# Ranking nanobody variants against a Caldivirga cyclophilin-like protein

The starting design was a nanobody set against a helix and neighbouring loops of the cyclophilin TM1367-like domain-containing protein from Caldivirga. All structures and effects on binding described here were computed, not measured.

Target sequence: MNVQSKAVVLKFQNGEVVVRLDMARSPITATRLLNALPVSTPFTRIGSLITIPLDLGSLPETFEVKARRGELCYRPNTKQLILATEDTQIGTRINPLGIVVSNIDLLDSIKPGIVTIIPVNIEGKAS

Starting nanobody: EVQLVESGGGLVQPGRSLTLSCAASGFGRYIYNEGWYRQAPGKQRELVAAIAQWGRVRADSVKGRFTISRDNAKNSIYLQMNSLRPEDTALYYCAAPVIGWTSGWKYWGQGTQVTVSS

Predicted starting complex, target first:
């Protein structure tokens, strides 16, 4: 069976990554993300996290406080998307949204700038 | 042990309405979110609607027709389904978080069948 999965493309100055969304982990926040797209916004990098300001209005949907390399999450306390460049303890509750499925090595070279986020559908597994 | 019991499914004609209920038992509750999912034959399970104390969402395919709600006193969530169409035919599941599980949904009900047919 060929399955279409919801995803987003994060376009950085030096390339792009595709994040497959998991609509079962943080369904309210994932749906709100998709409804807010497309966006272009300044972002920065703080330690192991790419941090992207975007207020989705969500509160915590999970008990999760850790992000794995390549995981995209929403952080309610700071009203940001965060993309982990390595396995990272966040220390506050986050809403996991998905995982990078292409170009993960790009994460090591991303520098502050503008990111453009675009919704797409991709072929592959859904959760 | 946690149990989720769906009810309210059935065979209905297009254009009619159904209300699905999901009763949760077996744990003291801090309900952060709960949801309804559906799976039609040959398709993947998809989100229909989800609710938390601070907000709710529903899939685009059911926007304007389905409404999720929660009754904390009865520890239950509901899915009001109006203007039903044949493509809404599916097994409908409720899902709830697991105390101690760090992400996602662990508990799923057995499902209640909704069939929309002339």
């Amino acid at each position: 069976m060929n399955v279409q999965s919801k995803a987003v493309v994060l376009k950085f100055q030096n390339g792009e990554v595709v994040v497959r969304l998991d609509m079962a982990r943080s369904p309210i926040t994932a749906t709100r993300l998709l409804n807010a797209l497309p966006v272009s916004t300044p972002f920065t990098r703080i330690g192991s996290l790419i941090t992207i300001p975007l207020d989705l209005g969500s509160l915590p949907e999970t008990f999760e406080v850790k992000a794995r390399r390549g995981e995209l999450c929403y952080r309610p306390n700071t009203k940001q998307l965060i993309l982990a460049t390595e396995d990272t303890q966040i220390g506050t509750r986050i809403n996991p949204l998905g995982i990078v499925v292409s170009n993960i090595d790009l994460l090591d070279s991303i520098k502050p700038g503008i990111v453009t986020i675009i919704p797409v559908n991709i072929e592959g597994k859904a959760s | 042990e946690v149990q989720l019991v769906e009810s309210g499914g059935g065979l209905v004609q297009p254009g009619r309405s159904l209300t699905l209920s999901c009763a949760a038992s077996g744990f003291g509750r801090y309900i952060y979110n709960e949801g309804w999912y559906r799976q039609a034959p040959g398709k993947q399970r998809e989100l229909v609607a989800a609710i938390a104390q601070w907000g709710r969402v529903r899939a685009d395919s059911v926007k304007g027709r389905f409404t999720i709600s929660r009754d904390n006193a009865k520890n239950s969530i509901y899915l009001q389904m109006n203007s039903l169409r044949p493509e809404d035919t599916a097994l409908y599941y409720c899902a709830a978080p697991v105390i101690g599980w760090t992400s996602g949904w662990k508990y799923w009900g057995q499902g209640t069948q909704v069939t929309v047919s002339s």

Numbering runs sequentially along each chain, without an antibody scheme. In CDR2, Trp54 lay between the target's helix and the loop bearing Glu61, while Ala50 and Val57 rested on the helix. Tyr32 and Asn33 of CDR1 met that same loop. In CDR3, Thr102 reached target Glu64, and Trp105 touched target Ala24 and Pro27. Framework residues Tyr37, Gln44 and Leu47 contacted target Ala24, Val3 and Pro27, respectively. This design was the first baseline.

## 1. Tyr32→Leu and Asn33→Asp

Binder Tyr32 lay against target Phe63 and Arg93, and Asn33 hydrogen-bonded to target Glu61. With leucine and aspartate in their places, predicted affinity fell far below the baseline. No reliable pose emerged. Aspartate may have repelled Glu61, but the effects of the two substitutions could not be separated.

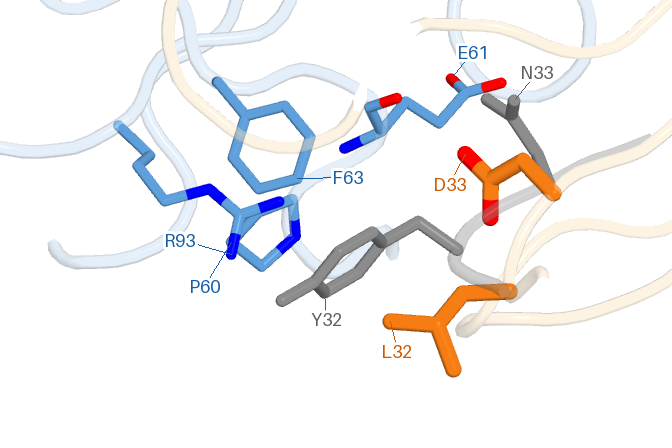
Tyr32→Leu and Asn33→Asp overlaid on the earlier pose near target Glu61, Phe63 and Arg93, with old side chains gray, new ones orange and target residues blue. Throughout, dashed lines are the polar contacts of just the one model drawn; only those that persist from model to model count as bonds in the text.

## 2. Val57→Asn

Binder Val57 rested on Ile28 and Thr31 of the target helix. In the prediction, the asparagine mutant looked like a large step backward. Its placement was uncertain, but a polar amide probably suited the greasy side chain of Ile28 poorly.

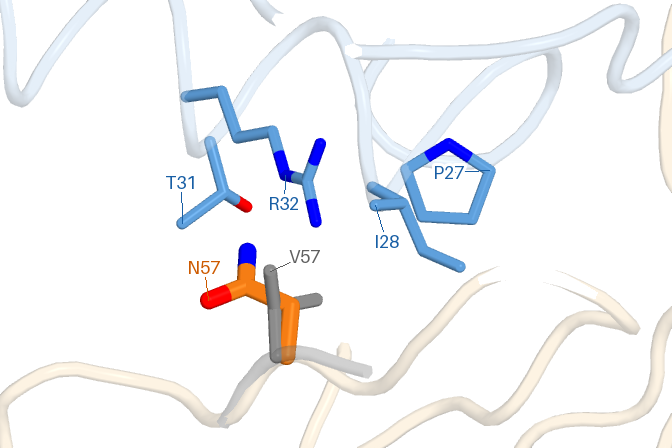
Val57→Asn overlaid on the earlier pose beside target Ile28 and Thr31.

## 3. Trp54→Tyr

Binder Trp54 bridged the target's helical Ile28 and Arg32 and its loop residues Ser58, Leu59 and Glu61. Introducing tyrosine was predicted to make binding much weaker. The mutant could not be placed with confidence. A single ring was perhaps too small to span helix and loop.

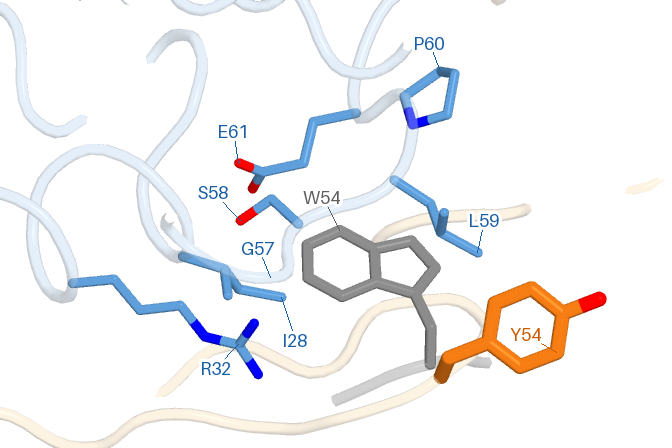
Trp54→Tyr overlaid on the earlier pose among target Ile28, Arg32, Leu59 and Glu61.

## 4. Trp54→Asp

Aspartate next replaced the same bridging tryptophan. Taken on its own, this substitution appeared to disfavor modelled binding strongly. No dependable pose was found. Any attraction to target Arg32 was probably outweighed by lost packing and the like charge of target Glu61.

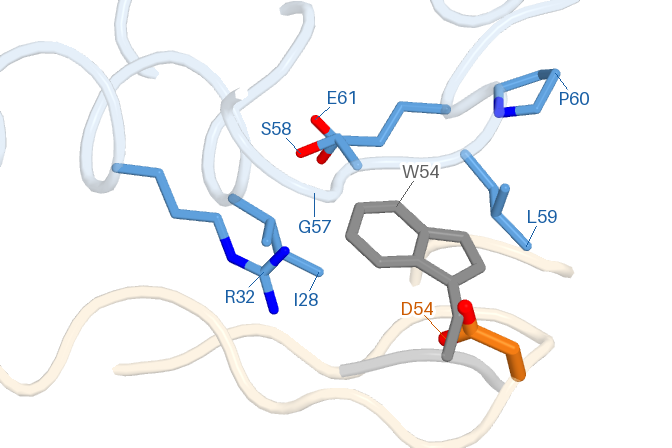
Trp54→Asp overlaid on the earlier pose near target Arg32 and Glu61.

## 5. Trp54→Asn

This mutant exchanged the indole lying between the target's helix and loop for a neutral amide. Computed affinity dropped far below the baseline, and the pose was again unresolved. Charge alone was therefore unlikely to explain the aspartate result, since all these replacements shared the loss of the broad ring system.

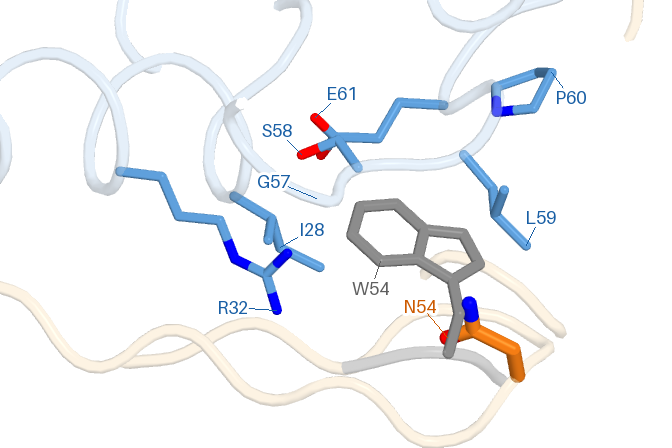
Trp54→Asn overlaid on the earlier pose near target Ile28, Ser58 and Leu59.

## 6. Gly55→Tyr

Gly55 of CDR2 only grazed target Ile28 and Arg32. The tyrosine mutant looked like a major setback for predicted binding. Its contacts could not be assigned reliably. Glycine takes little room and permits unusual backbone angles, either of which may have mattered beside binder Trp54.

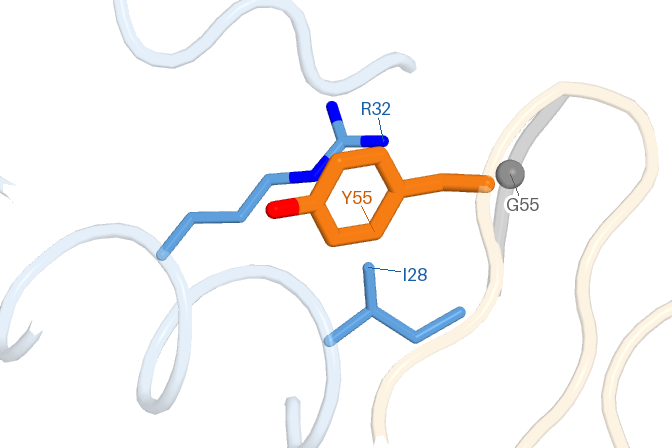
Gly55→Tyr overlaid on the earlier pose beside target Ile28 and Arg32.

## 7. Val57→Tyr

Tyrosine replaced the binder valine that touched target Ile28 and Thr31. The substitution was predicted to weaken binding, though less severely than asparagine had. The pose was uncertain, but together the two mutants suggested a preference for a compact, nonpolar side chain. The starting design remained the baseline.

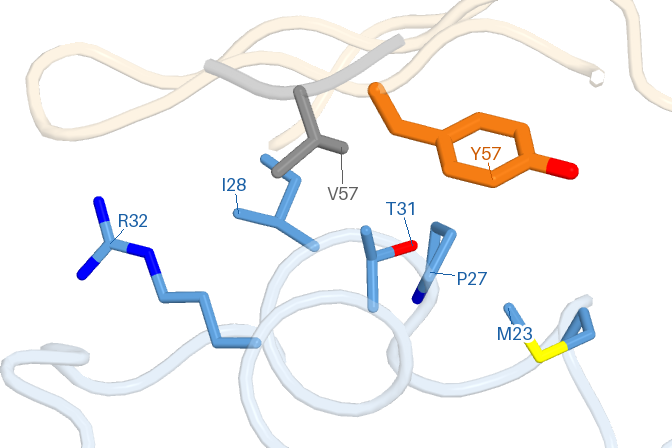
Val57→Tyr beside target Pro27, Ile28 and Thr31.

## 8. Lys106→Gln

Lys106 of CDR3 had no persistent contact with the target. By itself, the change to glutamine appeared to favor computed binding, and it entered the baseline. Gln106 settled against target Ala24, while binder Tyr32 gained contact with target Pro60. Removing a positive charge near target Arg25 may have eased the approach.

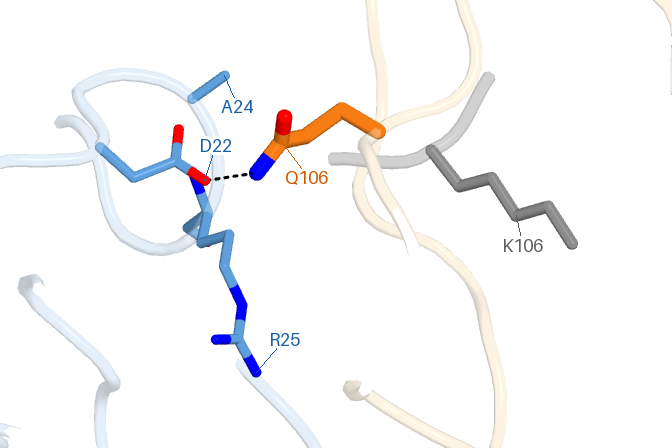
Lys106→Gln near target Asp22, Ala24 and Arg25, with the old binder overlaid on the new pose.

## 9. Tyr30→Phe

Tyr30 of CDR1 made only glancing contact with target Phe63. With phenylalanine there, predicted affinity rose above the baseline, and the substitution was kept. Phe30 and binder Ile99 now both packed against Phe63, and binder Tyr32 reached target Thr62. Losing the hydroxyl probably let the ring join a closer hydrophobic cluster.

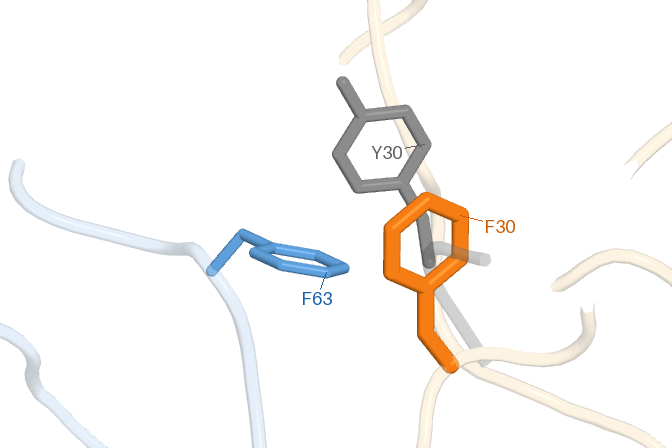
Tyr30→Phe beside target Phe63.

## 10. Trp54→Asn

In the baseline carrying Phe30 and Gln106, Trp54 still joined the target's helix and loop. The asparagine mutant again looked like a large step backward in the prediction, and it lacked a trustworthy pose. Gains elsewhere apparently could not compensate for the missing indole.

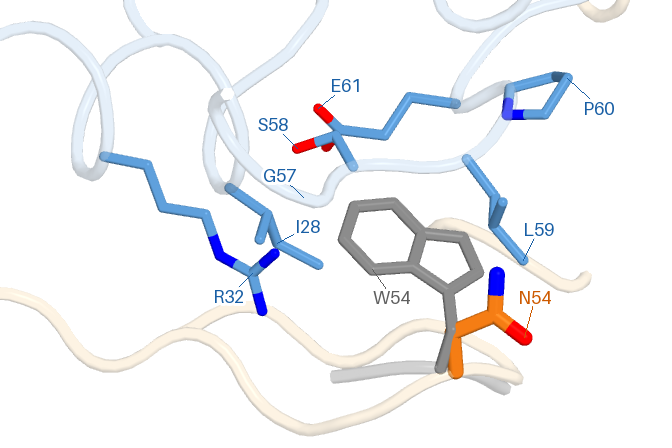
Trp54→Asn overlaid on the earlier pose among target Ile28, Arg32, Pro60 and Glu61.

## 11. Tyr32→Ile and Ile99→Leu

Binder Tyr32 lay along target Pro60 through Phe63 and hydrogen-bonded to target Arg93, while Ile99 of CDR3 touched Phe63. Adding both substitutions was predicted to tighten binding, and both were carried forward.

Ile32 kept contact with target Glu61, Thr62 and Phe63 but gave up Pro60 and Arg93, and Leu99 stayed on Phe63. Binder Asn33 recovered a hydrogen bond to target Glu61. In the framework, Tyr37 gained target Val3, Gln44 moved from Val3 to target Gln4, and Leu47 and Trp108 left target Met23 and Ala24, respectively. The pair may have allowed the nanobody to reseat, but neither substitution could be credited alone.

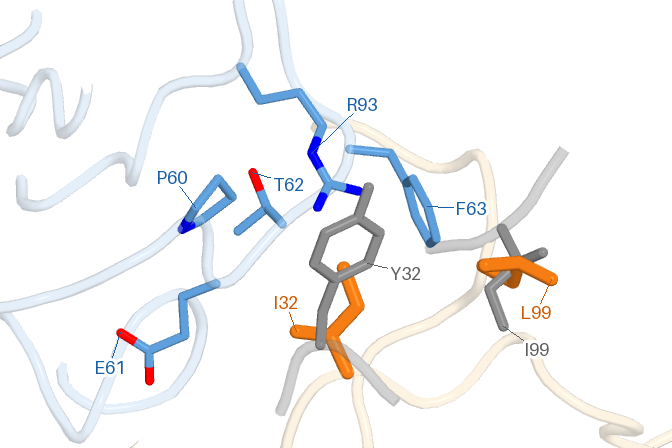
Tyr32→Ile and Ile99→Leu near target Glu61, Thr62, Phe63 and Arg93.

## 12. Arg56→Ile

Arg56 of CDR2 merely brushed target Ile28 and Arg32. Taken alone, isoleucine appeared to disfavor predicted binding greatly. Ile56 made no lasting target contact. Binder Arg45 lost its packing against target Met1 and its backbone hydrogen bond with target Gln4, and binder Tyr37 left target Val3, although binder Trp108 regained target Ala24. Local contacts did not explain so large a penalty, which may have reflected a shift of the whole framework.

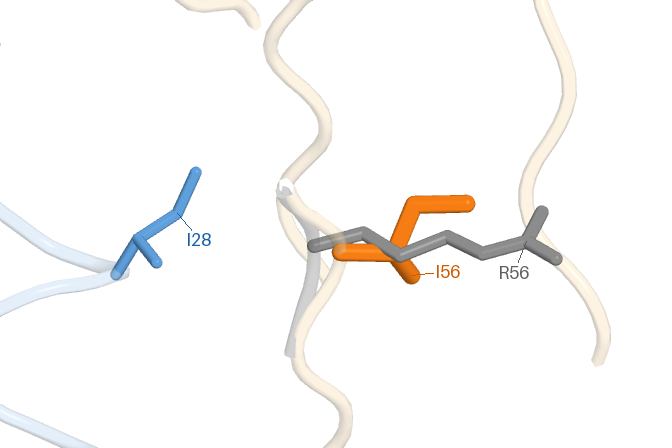
Arg56→Ile near target Ile28.

## 13. Asn33→Ile

Binder Asn33 now touched target Pro27 and Glu61, hydrogen-bonding to the Glu61 side chain and to the target backbone at Arg25 and Glu61. With isoleucine, modelled affinity fell far below the baseline. No secure pose was obtained. A hydrocarbon side chain cannot form hydrogen bonds, which was the likely cause.

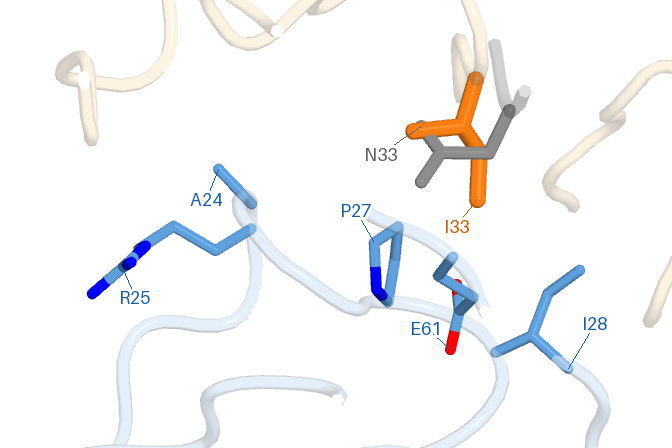
Asn33→Ile among target Arg25, Pro27 and Glu61.

## 14. Gly55→Arg

Arginine replaced the binder glycine that skimmed target Ile28 and Arg32. This mutant looked like a severe loss in predicted binding, and its position remained uncertain. Repulsion from Arg32 was possible, but neutral tyrosine had also fared badly, so crowding or backbone strain offered the more general explanation.

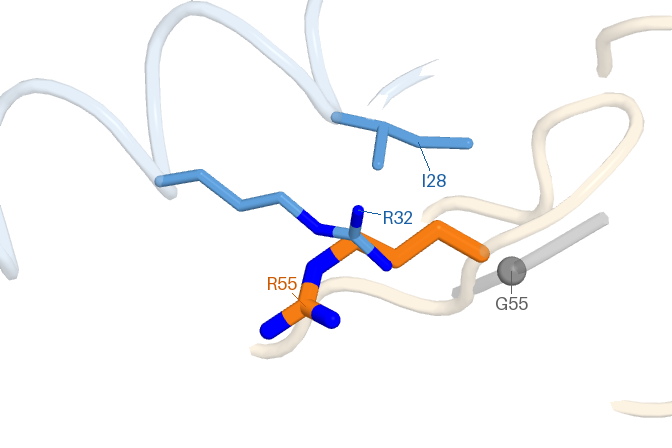
Gly55→Arg overlaid on the earlier pose beside target Ile28 and Arg32.

## 15. Gln106→Tyr

In this baseline, binder Gln106 both touched target Ala24 and hydrogen-bonded to its backbone. Introducing tyrosine was predicted to make binding weaker. The ring contacted target Ala24 and Arg25 but lacked the hydrogen bond. Binder Arg45 lost its hold on target Met1 and Gln4, and target Val3 passed from binder Tyr37 to Gln44. Glutamine probably offered a neutral, modestly sized partner for the backbone that neither lysine nor tyrosine matched.

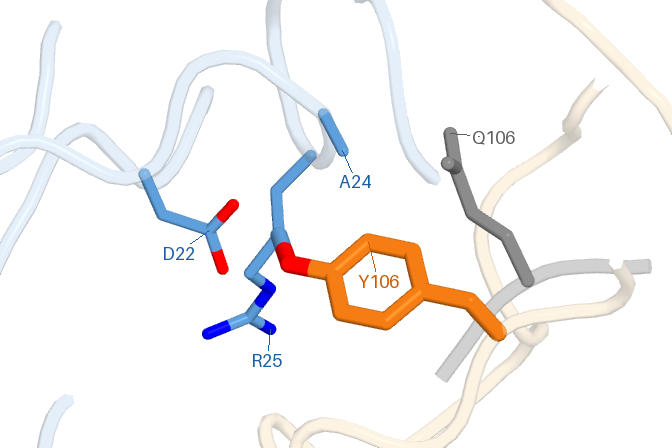
Gln106→Tyr near target Asp22, Ala24 and Arg25.

## The final design and the target's preferences

The best design was mutant 11, which carried Tyr30→Phe, Tyr32→Ile, Ile99→Leu and Lys106→Gln. Its predicted binding ranked far above that of the start, and its interface was modelled with moderate confidence.

Final nanobody: EVQLVESGGGLVQPGRSLTLSCAASGFGRFIINEGWYRQAPGKQRELVAAIAQWGRVRADSVKGRFTISRDNAKNSIYLQMNSLRPEDTALYYCAAPVLGWTSGWQYWGQGTQVTVSS

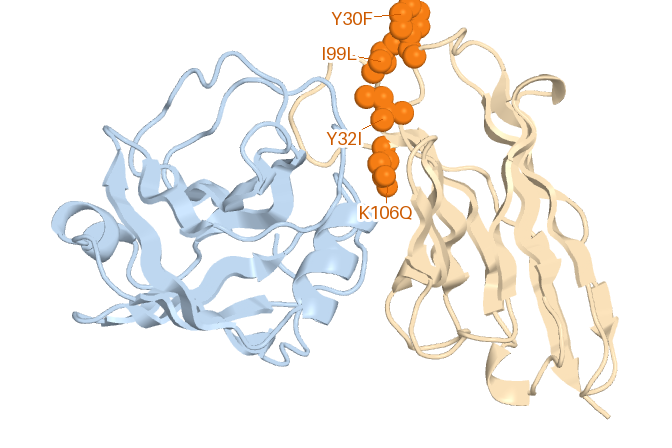
The final complex, with the target pale blue, the binder pale orange and side chains that differ from the start as orange spheres.

At the target helix, the predictions favored a broad tryptophan at binder position 54, glycine at 55, arginine over isoleucine at 56 and a compact, nonpolar valine at 57. Around target Phe63 they favored hydrophobic binder residues: Phe30, with Ile32 and Leu99 as a pair. Neutral amides at binder positions 33 and 106 suited the target backbone at Ala24, Arg25 and Glu61. Framework Tyr37, Gln44, Arg45 and Trp108 held the target's N-terminal segment, although these positions were never varied.

The predictions argued against shrinking Trp54, enlarging Gly55, making position 57 polar or bulky, or removing either amide. They also counselled caution at positions 55 and 56, where faint contact with the target did not mean freedom to substitute.